# Mutations in a minibinder against a Kribbella NUDIX hydrolase

## The target and its binding site

The target is a NUDIX hydrolase from Kribbella, shown here as a sequence that may be one domain of the full protein. Enzymes of this superfamily typically hydrolyze nucleoside diphosphates linked to another group.

Target sequence: MTDTPSALRHPGAADGERPRARHEYGVRIGAGAVLRPGATAAVLDGERLLLTRRSDNGEWCLPGGGIDPGERPAETAEREVLEETGLTVRATELLGVYSDPDIVVVYPDGNRVQILGVLFRAEIVAGTAGVSDEVTEIGWFTAAEAAELPVIANHVPLLPTAYGLAGPYFNRPA

The binder is a 74-residue minibinder with three helices joined by loops.

Starting design: MSERQSRRDKAEYRRAKARLHELERQVQREYDEGGGGEDPELMRRLNAALARTLRAKRDWRRTAPPSEMSDFFF

The two are predicted to dock like this:
């Protein structure tokens, strides 16, 4: 659990003030859930990939979030990187799509969501990560370092593609 | 009262986010036009808009009903 050797850290804000989403696992439990579109970004600086840390459970993830009506998915990925890390990035390549029917996000009101995510390569245009004290905790990790991190389950299989070590991802059966 | 406050907080977040997105697009355009370096005034405005957006998001999260948590996508 303490395998974060090169992370920039902000102490978690008072996010314990609000109930948190949780994950449920089971064979195709997503069949009973609502499908929600999102977009994520793989941002490399050299061999290091940008990850953000959830303040509620300490798990790491690729920056990203839900697609707002009126956005293209690439715009969502760019906006979420900016909001979470302070970096302005350009999505330059589609890296894959992911949706795991065995994983459901459950919100405090009982809504159950299966994520449909689109992953993009994104390149830094401007800014420096972590310039705002109010962004989420972030870090830059080599592939070896990330393999030791507690990364959210939906994003673990994306990591080889995010590092450019594998081709496009689309949830091949195990 | 808390519902009215939540609606006001959500509206501020949406306005702040729209402004941030507009400035982000401007940064993208200047990069495309081969500006070579960051325009300091544009980056100052972008950073101010980001700070406003993050404050608004924090405020809204405190007042949002549970039914709106899916709008944050995790």
């Amino acid at each position: 659990m303490t395998d974060t050797p090169s992370a920039l850290r902000h102490p978690g804000a008072a996010d314990g003030e609000r109930p948190r989403a949780r994950h449920e696992y089971g064979v195709r439990i997503g069949a009973g859930a609502v499908l929600r579109p999102g977009a994520t970004a793989a941002v490399l600086d050299g061999e290091r990939l940008l990850l953000t840390r959830r303040s509620d459970n300490g798990e790491w993830c690729l920056p990203g979030g839900g697609i707002d009506p009126g956005e293209r998915p690439a715009e969502t990925a760019e906006r979420e990187v900016l909001e979470e890390t302070g970096l302005t990035v350009r999505a330059t390549e589609l890296l894959g799509v992911y949706s795991d029917p065995d994983i459901v996000v459950v919100y405090p009101d009982g809504n159950r969501v299966q994520i449909l995510g689109v992953l993009f390569r994104a390149e830094i245009v401007a800014g420096t990560a972590g310039v705002s004290d109010e962004v989420t905790e972030i870090g830059w990790f080599t592939a070896a370092e990330a393999a030791e991190l507690p990364v959210i389950a939906n994003h673990v299989p994306l990591l080889p593609t995010a590092y450019g070590l594998a081709g496009p991802y689309f949830n091949r059966p195990a | 009262m808390s519902e009215r406050q939540s609606r006001r907080d959500k509206a501020e977040y949406r306005r702040a986010k729209a402004r941030l997105h507009e400035l982000e697009r401007q940064v993208q355009r200047e990069y495309d036009e081969g500006g070579g370096g960051e325009d300091p005034e544009l980056m100052r405005r972008l950073n101010a808009a980001l700070a406003r957006t993050l404050r608004a998001k924090r405020d809204w999260r405190r007042t949002a009903p549970p039914s709106e948590m899916s709008d944050f996508f995790f």

All complexes and binding outcomes described here are computed from models of the two proteins together; none is measured.

The site on the target combines several surfaces. One is a helix that carries the acidic residues E75, E78 and E83 beside R79 and the nonpolar L82. Next to it are strand residues T88, V89 and R90, then V125 and A126. Further away, a glycine-rich strand region (G38, G65, G66) lies with P37, Y107 and I115.

In the starting design, binder helix 1 covers the first two surfaces: L20 rests against target L82, V27 against T88 and Y31 against V125, while K17 and D32 make salt bridges with D68 and R90. Binder helix 2 places M43 against A126 and L46 against L82. Binder helix 3 places S70 against Y107. Each mutant below is compared with the running best, which at first is this starting design.

## H21N + S70K

The double mutant H21N + S70K is predicted to weaken binding, so the starting design remains the running best. Position 21, in helix 1, has no steady target contact as histidine, and as asparagine it only grazes E71 and R79. Position 70, in helix 3, lies against Y107 with either residue, and K70 adds a hydrogen bond from its own backbone to R36. Elsewhere, binder K57 gains a salt bridge with E83, the F73 backbone gains a hydrogen bond to Y107, and the E38 side chain loses its hydrogen bond to the backbone of G127. These contacts do not clearly explain the loss, and the pair does not show which mutation is responsible.

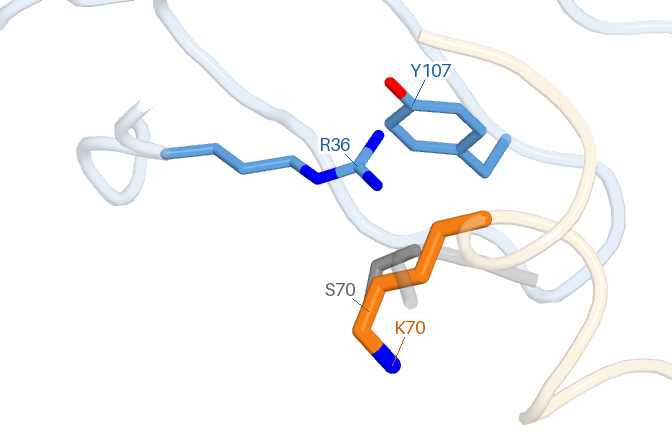
Close-up of S70K with target residues R36 and Y107; the old side chain is gray, the new one orange and the target's residues blue. Throughout, dashed lines are the polar contacts of just the one model drawn; the text goes by what most predictions agree on, which may be fewer bonds.

## D32E

D32E, in helix 1, leaves predicted affinity essentially unchanged, and the running best stays as it is. D32 makes a salt bridge with target R90. E32 keeps that salt bridge and also lies against R90, while nearby Q28 exchanges a hydrogen bond to R90 for one to E78. The likely reason for the similar outcome is that both side chains carry the negative charge that pairs with R90.

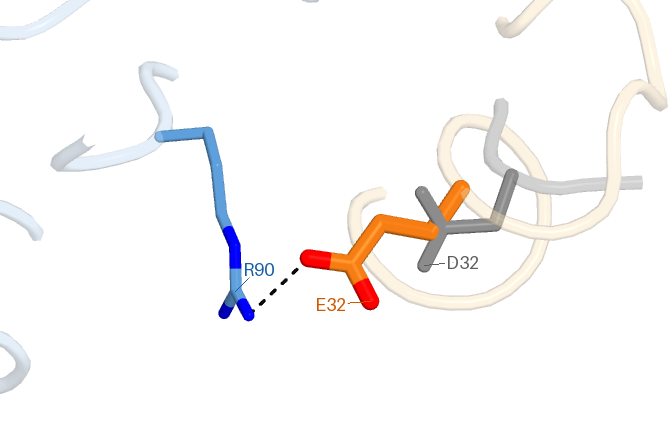
Close-up of D32E with target residue R90.

## F73N

F73N, in the C-terminal loop, is expected to hurt binding, and the starting design is kept. F73 makes only slight contact with Y107, and N73 makes only slight contact with R54. The larger changes are remote: E38 loses its hydrogen bond to the G127 backbone and L46 no longer rests against L82, although K57 gains a salt bridge with E83. Replacing a large aromatic side chain with a small polar one may suit this region poorly, but the slight local contact makes that a tentative reading.

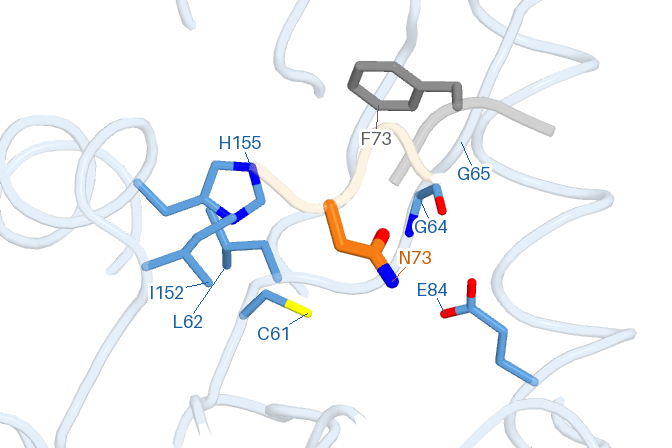
Close-up of F73N, with the old binder laid onto the new pose, and target residues C61, L62, G64, G65, E84, I152 and H155.

## R62K + F73W

For the double mutant R62K + F73W, predicted affinity is lower than for the running best, which is unchanged. Position 62, in helix 2, has no steady target contact as arginine or as lysine. At position 73 the difference is striking: F73 only grazes Y107, whereas W73 lies against G38, G65, G66, Y107 and I115. More contact therefore comes with a worse prediction, which the contacts do not explain. Because the mutations are made together, the loss cannot be assigned to tryptophan alone.

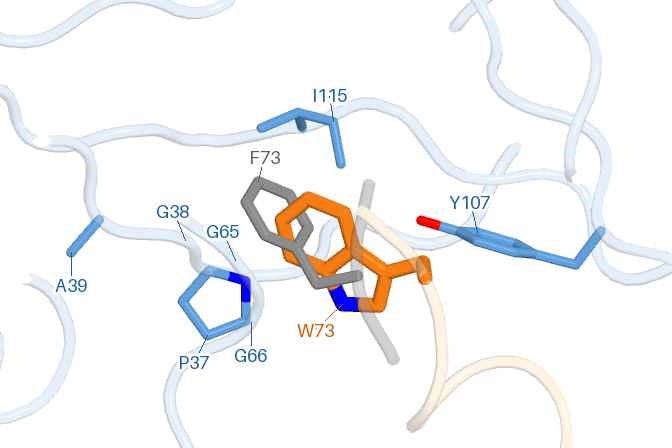
Close-up of F73W with target residues P37, G38, A39, G65, G66, Y107 and I115.

## R61F

R61F, in helix 2, is predicted to strengthen binding and becomes the running best. R61 barely reaches target R18, a residue of the same charge. F61 lies against both D15 and R18, and its backbone hydrogen-bonds to R18. Elsewhere, P66 comes to rest against P108 and the F73 backbone hydrogen-bonds to Y107, while E38 loses its contacts with A126 and G127. A plausible reason for the gain is that the aromatic side chain offers a broad contact surface without bringing a second positive charge to R18.

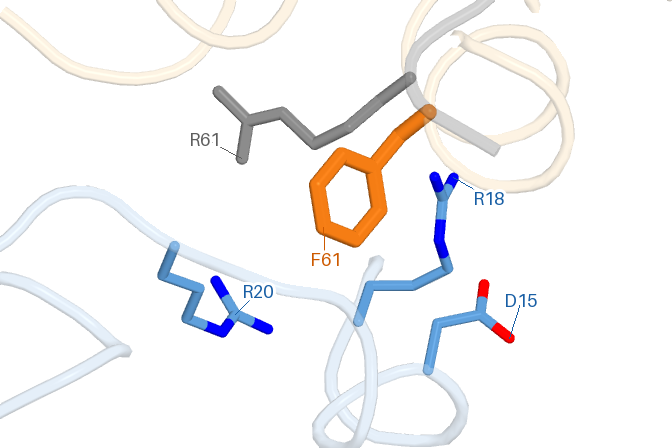
Close-up of R61F with target residues D15, R18 and R20.

## F74Y

F74Y, at the C-terminal end of the binder, is predicted to weaken binding severely, so the R61F design is retained. F74 is surrounded by R36, P37, G38, G65, G66 and I115. Y74 keeps only the contact with G65, and the whole pose shifts. E38 regains its contacts with A126 and G127, and Q28 hydrogen-bonds to E78 in place of R90, but L54 loses V135 and the F61 backbone loses R18. The side chains differ by a single hydroxyl, so the added polarity and size probably fit this closely packed site badly.

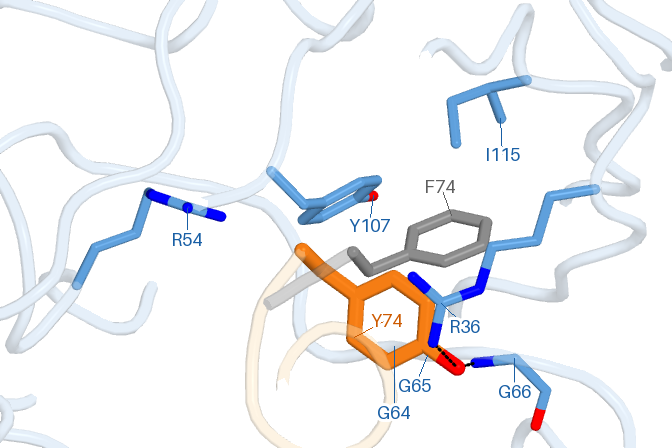
Close-up of F74Y with target residues R36, R54, G64, G65, G66, Y107 and I115.

## L20H

L20H, in helix 1, is expected to hurt binding greatly, and the running best is unchanged. L20 rests against target L82, a contact between two nonpolar side chains. With H20, the prediction does not settle on a trustworthy placement of the binder, so no new contacts can be read. Histidine is more polar than leucine and probably a poorer partner for L82.

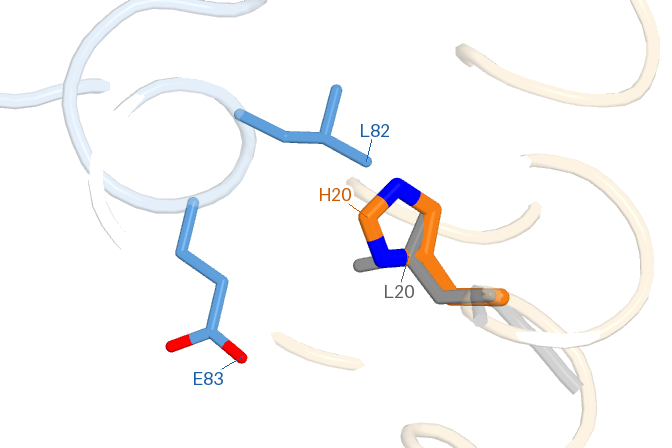
Close-up of L20H, with the variant laid onto the earlier design's pose, and target residues L82 and E83.

## F61A

F61A returns to the helix 2 position already changed from arginine, and its predicted affinity is far lower; F61 stays in the running best. A61 keeps the backbone hydrogen bond to R18 but loses the side-chain contact with D15 and R18. The only other listed change is that E24 now lies against E78. Since the backbone bond survives, the loss probably reflects the missing bulk of the aromatic side chain.

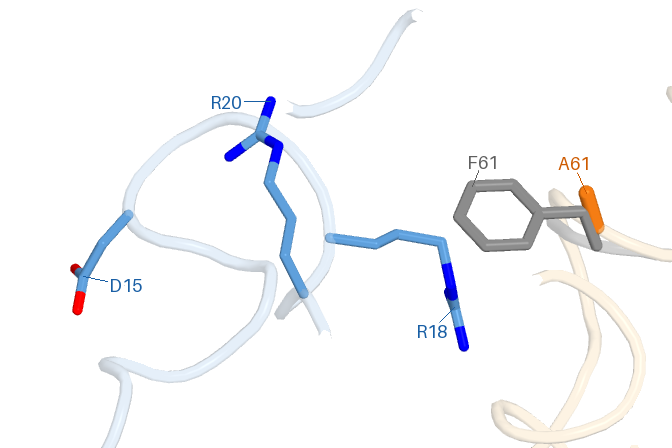
Close-up of F61A with target residues D15, R18 and R20.

## E30H + Y31F

The helix 1 double mutant E30H + Y31F is predicted to strengthen binding, and both mutations are carried forward into a new running best. Position 30 has no steady target contact before or after. Y31 lies against R90 and V125, while F31 keeps only V125. E38 regains its contact with A126 and its hydrogen bond to the G127 backbone. Losing the tyrosine hydroxyl may suit the nonpolar V125, but the pair does not separate that effect from any contribution of H30.

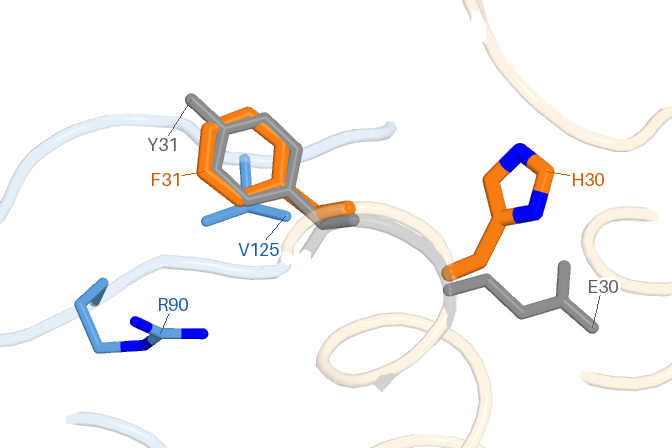
Close-up of Y31F and E30H with target residues R90 and V125.

## E24L

E24L, in helix 1, is predicted to weaken binding, and E24 remains in the running best. E24 rests against L82 but sits near E78, which has the same negative charge. L24 removes that clash of charges, yet it leaves L82 for E78 and T88, and the pose shifts. H21 gains contacts with E71 and E75, and Q28 hydrogen-bonds to E78 rather than R90, while L54 loses V135 and P66 loses P108. Leucine is probably a weak answer here because it cannot pair with the charge of E78.

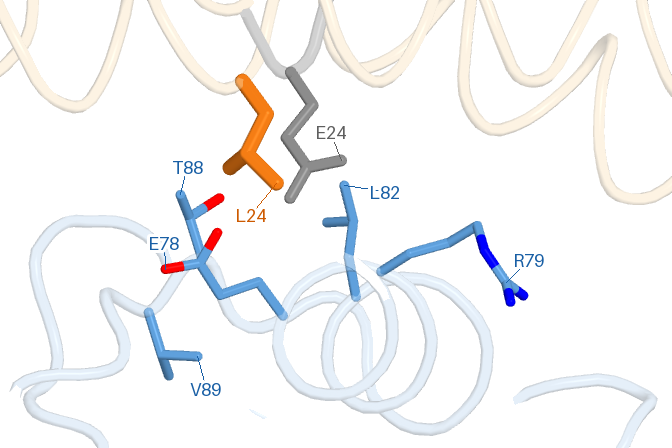
Close-up of E24L with target residues E78, R79, L82, T88 and V89.

## R58M

R58M, in helix 2, is expected to hurt binding badly, and the running best keeps its arginine. R58 makes a salt bridge with target E134. Methionine has no charge with which to replace it, and the model finds no dependable pose for the M58 variant. Loss of the charge pair is the likeliest reason, though without a reliable pose it remains an inference.

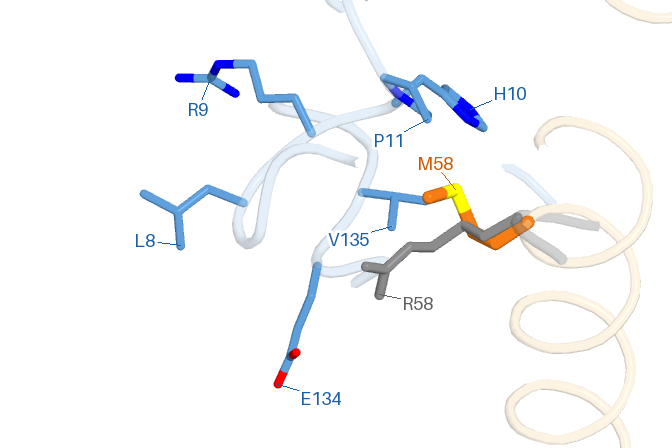
Close-up of R58M with target residues L8, R9, H10, P11, E134 and V135.

## F31I

For F31I, in helix 1, predicted affinity is lower, and F31 is retained. Both side chains rest against V125, so the main local contact survives. The Q28 backbone gains a hydrogen bond to R90, but V27 loses T88. Isoleucine is nonpolar like phenylalanine but lacks an aromatic ring, which suggests that V125 is better served by the broader, flat side chain.

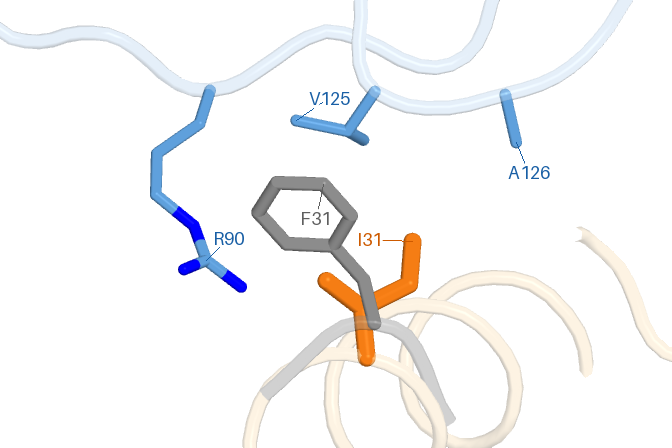
Close-up of F31I with target residues R90, V125 and A126.

## H21Q

H21Q, in helix 1, brings no real change in predicted affinity, and the running best keeps H21. In this design H21 lies against R79 and hydrogen-bonds to E83. Q21 keeps the contact with R79 and hydrogen-bonds to E71 instead. Y13 and K57 both gain contacts with E83, and R58 lies against E134. The two residues probably score alike because each is polar and able to hydrogen-bond to an acidic neighbor.

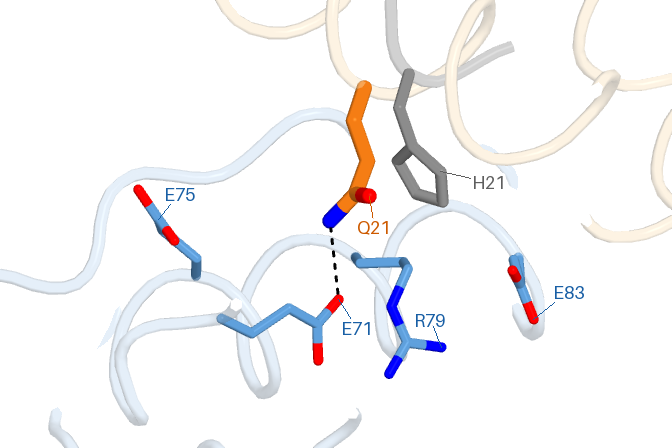
Close-up of H21Q with target residues E71, E75, R79 and E83.

## M43F

M43F, in helix 2, is predicted to weaken binding by a wide margin, so M43 stays. Both residues rest against A126, but the surroundings change: V27 loses T88, E38 loses its hydrogen bond to the G127 backbone and L50 loses E83. In partial exchange, E24 moves against E78, F31 against R90, and the Q28 backbone hydrogen-bonds to R90. The bulkier, more rigid phenylalanine may be hard to accommodate here without disturbing its neighbors.

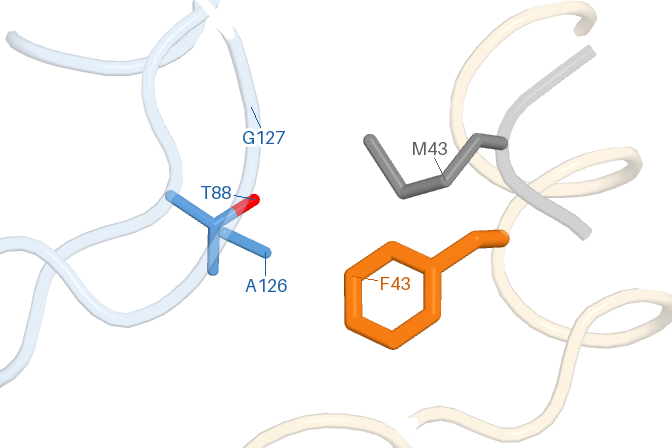
Close-up of M43F with target residues T88, A126 and G127.

## E24R

E24R, in helix 1, is predicted to strengthen binding and becomes the running best. E24 lies against L82 with its negative charge near that of E78. R24 keeps L82, also lies against E78, and makes a salt bridge with it. Q28 now hydrogen-bonds to E78 and rests against R90 instead of hydrogen-bonding to it, and L50 loses E83. Turning a repulsive charge pair into an attractive one is the likely reason for the gain.

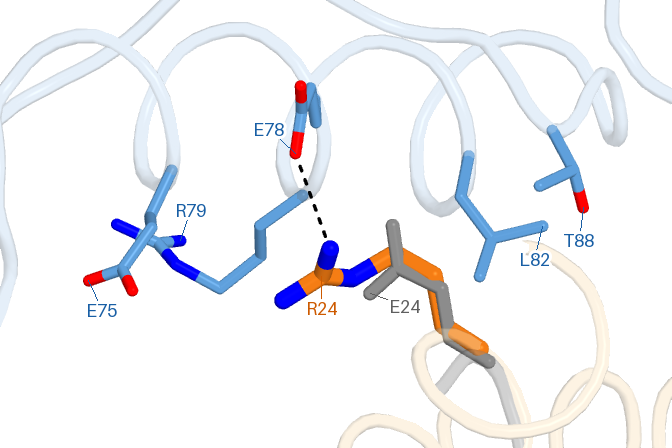
Close-up of E24R with target residues E75, E78, R79, L82 and T88.

## The final design

The overall best is the design carrying R61F, E30H, Y31F and E24R. Its predicted affinity is far higher than that of the starting design, and its modeled interface is confident.

Final design: MSERQSRRDKAEYRRAKARLHELRRQVQRHFDEGGGGEDPELMRRLNAALARTLRAKRDWFRTAPPSEMSDFFF

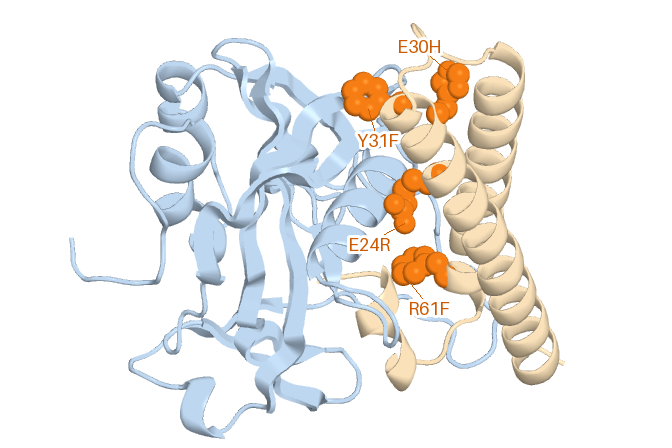
The whole final complex, with the target pale blue, the binder pale orange and the side chains that differ from the start as orange spheres.

## What this target wants from a binder

The predictions favor a helix 1 that matches the target's alternation of charged and nonpolar residues. Position 20 needs a nonpolar side chain against L82; histidine is strongly disfavored. Position 24 wants a positive charge that pairs with E78 while still touching L82, since leucine and glutamate both do worse than arginine. Position 31 favors phenylalanine over isoleucine against V125, but the gain over tyrosine comes together with E30H and remains unresolved. Position 32 needs an acid for R90, and aspartate and glutamate serve about equally. Position 21 accepts histidine or glutamine; asparagine is tested only alongside S70K, so neither of those two mutations can be judged alone.

On helix 2, the predictions favor methionine at position 43 near A126, with phenylalanine a poor substitute. Arginine at position 58 should keep its charge for the acidic D133 and E134 region. Position 61 wants a large aromatic side chain beside R18, since arginine and especially alanine do worse.

At the C-terminal end, phenylalanine at position 74 suits the glycine-rich site around G38, G65 and G66, and even the added hydroxyl of tyrosine is heavily penalized. Position 73 also favors phenylalanine over asparagine; the case against tryptophan is less certain because it is tested with R62K.

Above all, the things to avoid are like charges facing each other, polar groups placed against nonpolar patches, and the loss of side chains that anchor the pose. Added contact alone is no guarantee of a better prediction, as R62K + F73W shows.